Client: What surface does this nanobody cover on its target, tetratricopeptide repeat protein 32 from Ostreidae?

Target: MNLFIILGNRERSEKLALAFNNRGFLKYKAVDFDGAITDYTESLKLNTSSCITYYNRGTVLYRLSKFDDAIMDMKKALSLDPSFEPAQTGLRCAQQDRENKLKRGW

Starting nanobody: QVQLQESGGGLVQAGGSLRLSCAASGGTSHLDLMGWFRQAPGKEREFVAASDLIEGRTYYADSVRGRFTISRDNAKNTVYLEMNSLKPEDTAVYYCAASSFFSPHYDDPPVYPFWGQGTQVTVSS

Here is the predicted structure of the unmutated complex.
């Protein structure tokens, strides 16, 4: 019973993390950016190793001009999968736009 | 990796119309930005139009505004460029470009990691 509960809890946690990520993405496509970030954040509490979910949250943070937070999430995604080209692009863009914002004071 | 295939180019009389299509396939990433660029012989590649596939905004170069319309098939990673009132100056190879990441610098070619091979549009006088 305890072994079943332990194995079931991990599987349940991974399935719930996937559900939060998928709902976050639906909210992103509906332009509910705050809702998307909330769901991605809940997903990452349940699965701290999802490259895609870090990338997804980083993307929304970038659209909100939260460049430091976006950079953090893009770097985390790349630490989990260094070859994930979308996060490489997201990191470069967020770093560049943060530098441009600092120069212009925005 | 994402692969882009343009279609719909050809020869058309000035004042005529063409519709270009760009179908995206491959890759595991969702696309956030798709655009059209063109290059006439001896000239630099220039921005034509782009679509933000999330927020739905469309963007146009001044030279085509009001004549060209970019649109999207919501069920697919496919964009279209409807070109009306074509002029000889529109003669170029038209390239589709895409990114899995939206950038406000949509008119800058390095923003786009993925490119099609191009389709020729020729507008005769």
């Amino acid at each position: 019973m305890n072994l079943f509960i332990i194995l079931g809890n991990r599987e349940r946690s991974e399935k719930l993390a996937l559900a939060f990520n998928n709902r976050g993405f639906l909210k992103y496509k509906a332009v509910d950016f705050d809702g998307a970030i909330t769901d991605y954040t809940e997903s990452l509490k349940l699965n701290t190793s999802s490259c895609i979910t870090y990338y997804n949250r980083g993307t929304v943070l970038y659209r909100l001009s939260k460049f430091d937070d976006a950079i953090m999430d893009m770097k985390k995604a790349l630490s989990l999968d260094p070859s994930f080209e979308p996060a490489q692009t997201g990191l470069r863009c967020a770093q560049q736009d943060r530098e441009n914002k600092l120069k212009r004071g925005w | 990796q994402v692969q882009l295939q343009e279609s719909g180019g050809g020869l058309v009389q000035a004042g005529g119309s063409l519709r270009l299509s760009c179908a995206a396939s491959g890759g595991t990433s969702h696309l956030d930005l798709m655009g059209w660029f063109r290059q006439a012989p001896g000239k630099e590649r220039e921005f034509v139009a782009a679509s933000d596939l999330i927020e739905g905004r469309t963007y146009y170069a001044d030279s085509v505004r009001g004549r060209f319309t970019i649109s999207r098939d919501n069920a697919k990673n496919t964009v279209y460029l409807e070109m009306n009132s074509l002029k000889p100056e529109d003669t170029a190879v038209y390239y589709c470009a895409a990114s899995s990441f939206f950038s406000p610098h949509y008119d800058d070619p390095p923003v786009y990691p993925f490119w099609g091979q191009g389709t020729q549009v020729t507008v005769s006088s």

Consultant: A mostly helical face, rich in aromatic side chains, with charged residues among them. All structures and outcomes here are computed, not measured. Numbering runs sequentially along each chain, with no antibody scheme. Each trial modifies the parent, the best design so far.

Client: The first trial is S29E+F102Y. In CDR1, S29 grazes target F84; in CDR3, F102 rests on target R63.

Consultant: It ranks level with the parent, which stays. E29 only brushes target P86, and Y102 still lies on R63, suggesting that either ring serves.

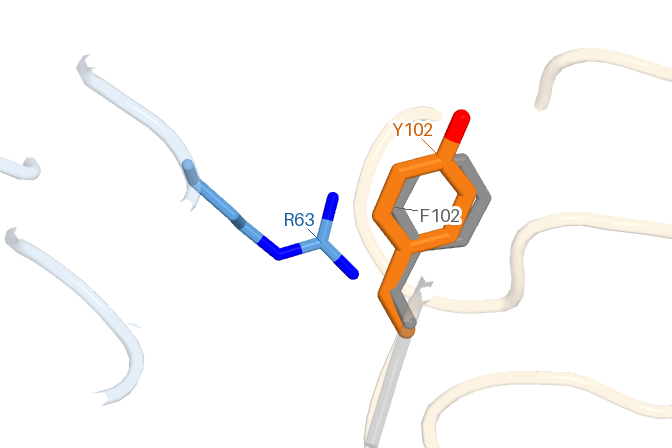
F102Y beside target R63, with the old side chain gray, the new one orange and the target blue. Dashes in these pictures mark polar contacts in a single prediction; the description keeps to bonds found in a majority of the models.

Client: What about H30W+F101R? H30 in CDR1 touches target F25, while F101 in CDR3 sits among target T59, Y62, M74, G90 and C93.

Consultant: This is expected to be a much weaker binder, with no reliable placement. Burying a charge in that largely nonpolar pocket is probably costly, though W30 may contribute.

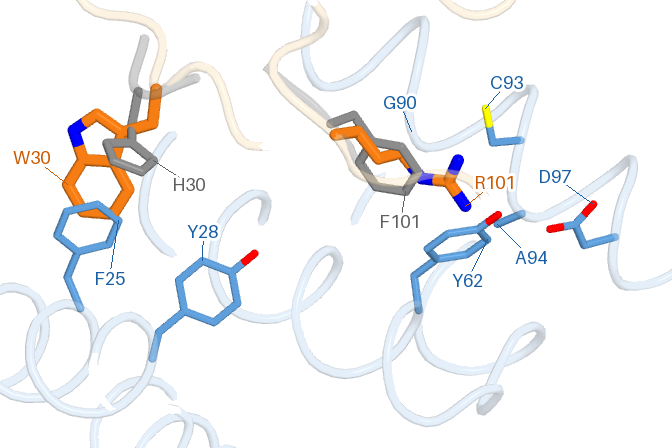
F101R+H30W laid onto the parent's pose, with target residues including F25, Y62, G90 and C93.

Client: And D52E+F102I? D52 in CDR2 forms a salt bridge with target R63, which F102 also contacts.

Consultant: It ranks far lower, and its pose is uncertain. Lengthening the acid and removing the ring may both disturb the fit around R63.

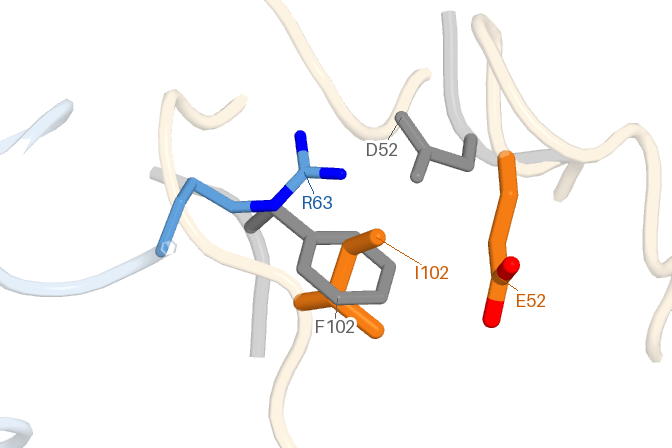
F102I+D52E with target R63.

Client: Next is E55D+F102Y. E55 in CDR2 lies against target F33 and pairs with target R63, beside F102.

Consultant: The pair is predicted to destabilize the complex. Y102 keeps its contact, but D55 hardly reaches target V31 and R63. Since F102Y seemed harmless earlier, the shorter acid is the likelier cause.

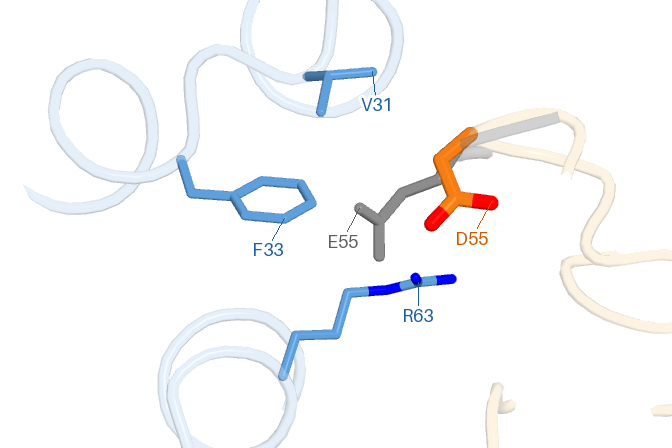
E55D with target V31, F33 and R63.

Client: How does H30F+F101W fare, changing the rings at target F25 and in the pocket by target Y62?

Consultant: It ranks much lower, with no dependable pose. Tryptophan may overfill the pocket, but F30 could share the blame.

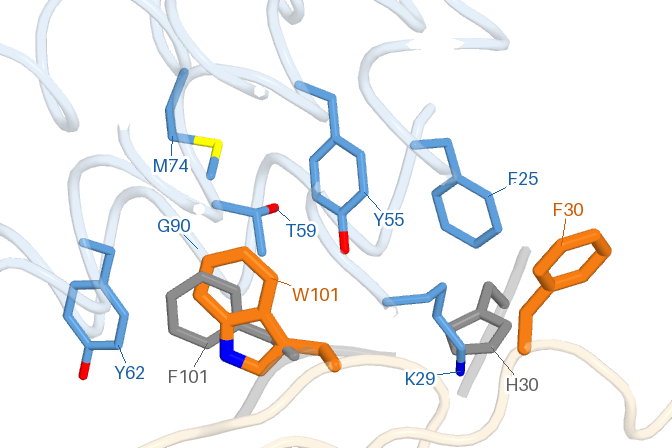
F101W+H30F with target residues including F25, T59, Y62 and M74.

Client: Take H30F+I54T. H30 meets target F25, and I54 in CDR2 nestles against target Y28, K29 and R63.

Consultant: A weaker binder is expected. F30 retains F25; T54 keeps Y28 and hydrogen-bonds to K29 but leaves R63. Binder D32 gains a salt bridge to K29, yet these polar gains perhaps cannot replace isoleucine's packing.

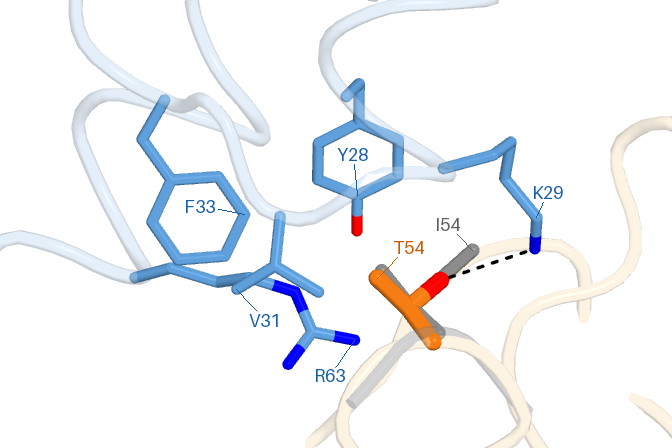
I54T with target Y28, K29, V31, F33 and R63.

Client: What of E55W+H105R? E55 contacts target F33 and R63, and H105 in CDR3 hydrogen-bonds to target D97.

Consultant: It ranks far higher and becomes the parent. W55 lies on Y28 and R63 of the target and hydrogen-bonds to its K29 backbone. R105 forms a salt bridge with D97 and a hydrogen bond to target Q96. Binder S100 and S103 gain hydrogen bonds to target E85 and Y62, while binder H30 and D32 release F25 and Y28. Charge pairing may help, but neither substitution is isolated.

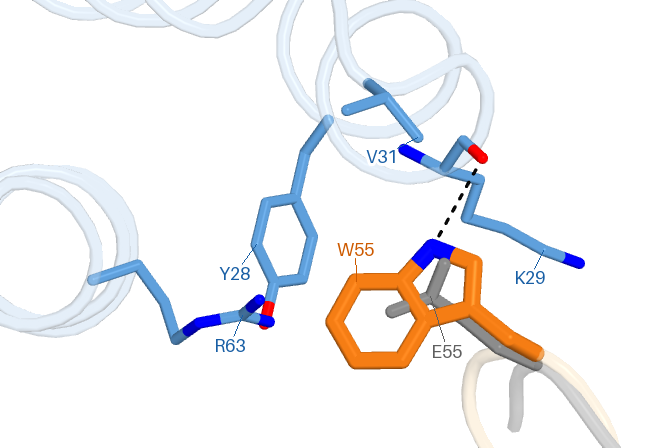
E55W with target Y28, K29, V31 and R63, the old binder laid onto the new pose.

Client: Then D32E+F114M? D32 in CDR1 now lacks a steady partner, and F114 in CDR3 leans on target E85.

Consultant: That ranks lower. E32 merely skims target Y55, and M114 scarcely meets E85, so the ring's packing seems lost without compensation.

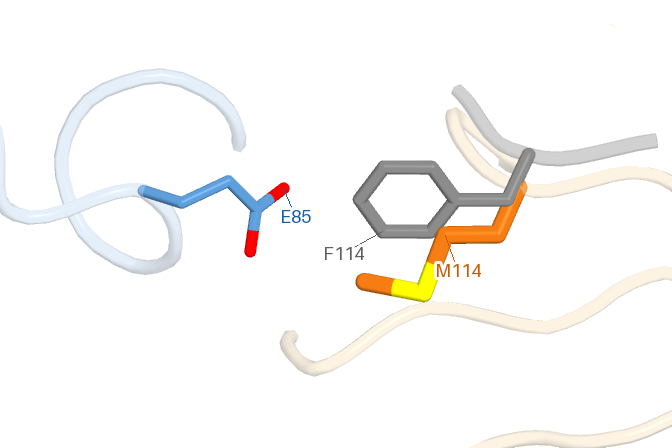
F114M with target E85.

Client: Consider F102W+P104L in CDR3. Both old residues touch target R63, and P104 also touches target Y62.

Consultant: They are predicted to destabilize the complex greatly. W102 spans Y62 and R63; L104 meets Y62 and target F67, with a backbone hydrogen bond to Y62. Binder S103 loses its packing on Y62, and R105 its hydrogen bond to target Q96. Added bulk may shift the loop, though the contacts hardly explain so large a drop.

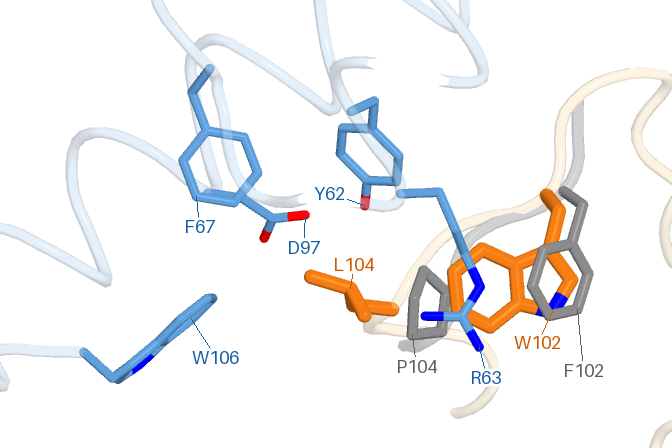
P104L+F102W with target Y62, R63, F67, D97 and W106.

Client: And W55E+P104R? W55 contacts target Y28, K29 and R63; P104 contacts target Y62 and R63.

Consultant: This is expected to be a stronger binder, and it becomes the parent. E55 regains target F33 and the R63 salt bridge, while binder H30 and D32 recover their partners and S100 and S103 lose their hydrogen bonds. R104 lies along target Y62 and F67, hydrogen-bonding to Y62, S65 and the R63 backbone. Its long stem and polar tip plausibly suit this spot, although E55 may share the credit.

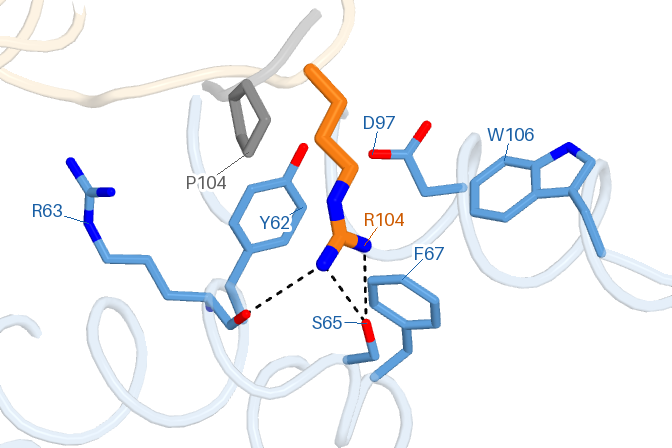
P104R with target Y62, R63, S65, F67, D97 and W106.

Client: What happens with D32Y+R104Y? D32 hydrogen-bonds to target Y28, and R104 reaches target Y62, R63, S65 and F67.

Consultant: The variant ranks far lower. Y32 packs against target F25 and Y28 without that hydrogen bond, and Y104 keeps Y62 and R63 but loses S65 and F67. The rings apparently cannot reproduce those polar links.

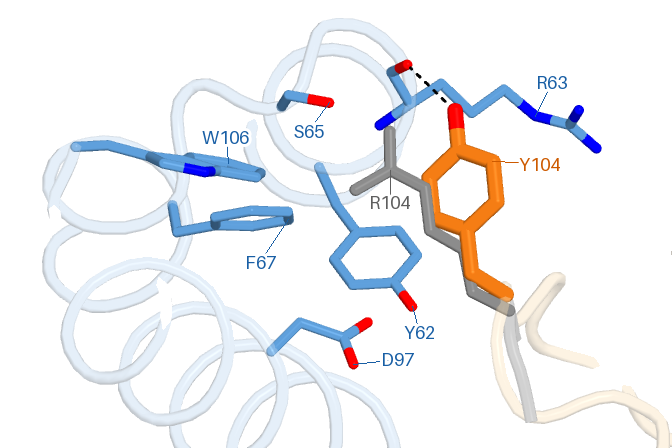
R104Y with target Y62, R63, S65, F67, D97 and W106.

Client: How about R105S+D107E in CDR3? R105 now rests on target Q96, and D107 has no lasting contact.

Consultant: The ranking is essentially unchanged, so the parent stays. S105 grazes Q96 and target D97, and E107 finds no steady partner. R105 therefore seems dispensable in this setting.

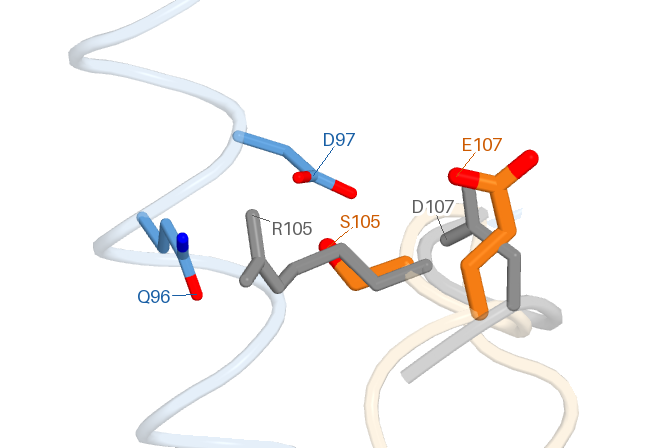
R105S+D107E with target Q96 and D97.

Client: Next comes F101I+R104T. F101 fills its pocket, now including target Y55 and T89, and R104 stretches from target Y62 to F67.

Consultant: Predicted binding is weaker. I101 retains only target T59 and T89. T104 keeps the backbone bond to Y62 and adds a hydrogen bond to target D97, but gives up R63, S65 and F67. Both side chains are probably too short.

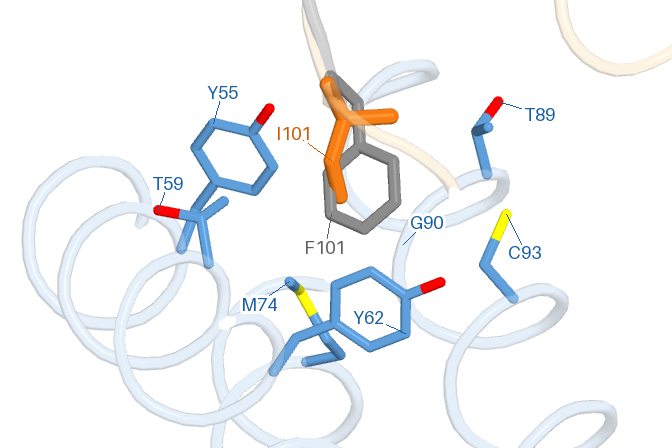
F101I with target Y55, T59, Y62, M74, T89, G90 and C93.

Client: And I54Q+F101M? I54 touches target Y28, K29, F33 and R63, with F101 in the same pocket.

Consultant: Strong destabilization of the complex is predicted. Q54 loses K29 and F33, M101 loses target Y55, T89 and C93, and binder R104 stops packing on target Y62 and F67. These flexible chains likely fill both sites less snugly.

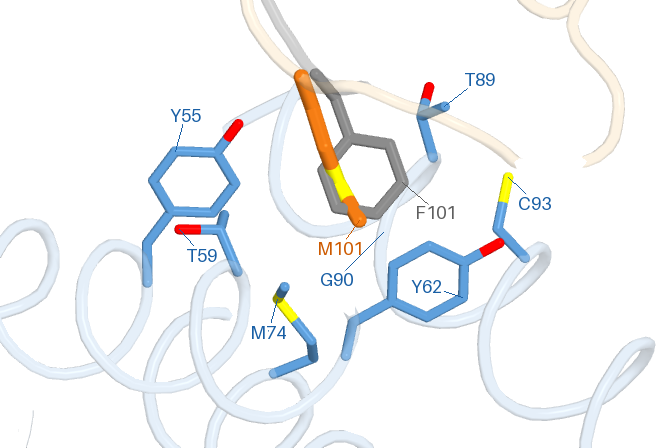
F101M with target Y55, T59, Y62, M74, T89, G90 and C93.

Client: What about D32V+I54W, where both old residues contact target Y28 and I54 extends to K29, F33 and R63?

Consultant: It ranks much lower. V32 has no stable contact, and W54 sits on target F25 and K29. Binder D52 loses its R63 salt bridge, and H30 and E55 lose packing. Despite new contacts from binder S100 and S103, the large ring may displace CDR2.

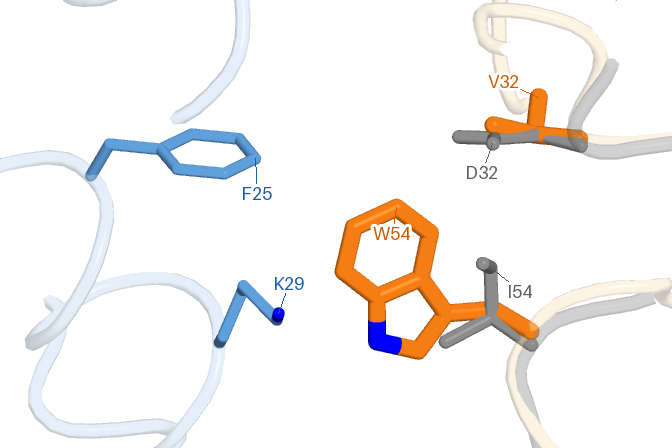
I54W+D32V with target F25 and K29, the old binder laid onto the new pose.

Client: And D52N+S103D? D52 pairs with target R63, while S103 in CDR3 lightly touches target Y62 and C93.

Consultant: A far weaker binder is expected, with no trustworthy pose. Asparagine cannot form the salt bridge, and D103 might be repelled by target D97.

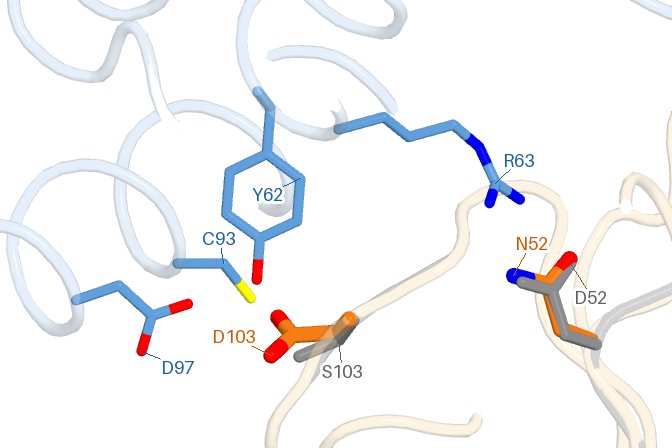
S103D+D52N laid onto the parent's pose, with target Y62, R63, C93 and D97.

Client: Which design is best overall?

Consultant: The parent carrying P104R+H105R, with E55 restored. It ranks far higher than the start, and its interface is predicted with confidence.

Final nanobody: QVQLQESGGGLVQAGGSLRLSCAASGGTSHLDLMGWFRQAPGKEREFVAASDLIEGRTYYADSVRGRFTISRDNAKNTVYLEMNSLKPEDTAVYYCAASSFFSRRYDDPPVYPFWGQGTQVTVSS

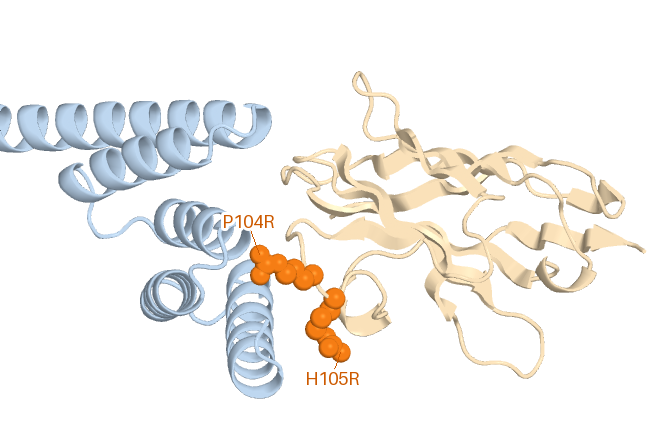
The whole final complex, target pale blue and binder pale orange, with side chains that differ from the start as orange spheres.

Client: So what does this target want from a binder?

Consultant: The predictions favor F101 in the pocket around target Y62, M74 and G90, and R104 reaching target S65 and F67. Around target R63, they favor the acids D52 and E55 and phenylalanine or tyrosine at 102, although the design with W55 also ranks well. Compact, nonpolar I54 and hydrogen-bonding D32 suit target Y28, with binder H30 on target F25. Binder positions 29, 105 and 107 look more tolerant.

They disfavor charged, larger or nonaromatic replacements for F101, polar or bulky ones for I54, lengthening or neutralizing D52, and shortening E55. Because substitutions come in pairs, each individual preference remains an inference.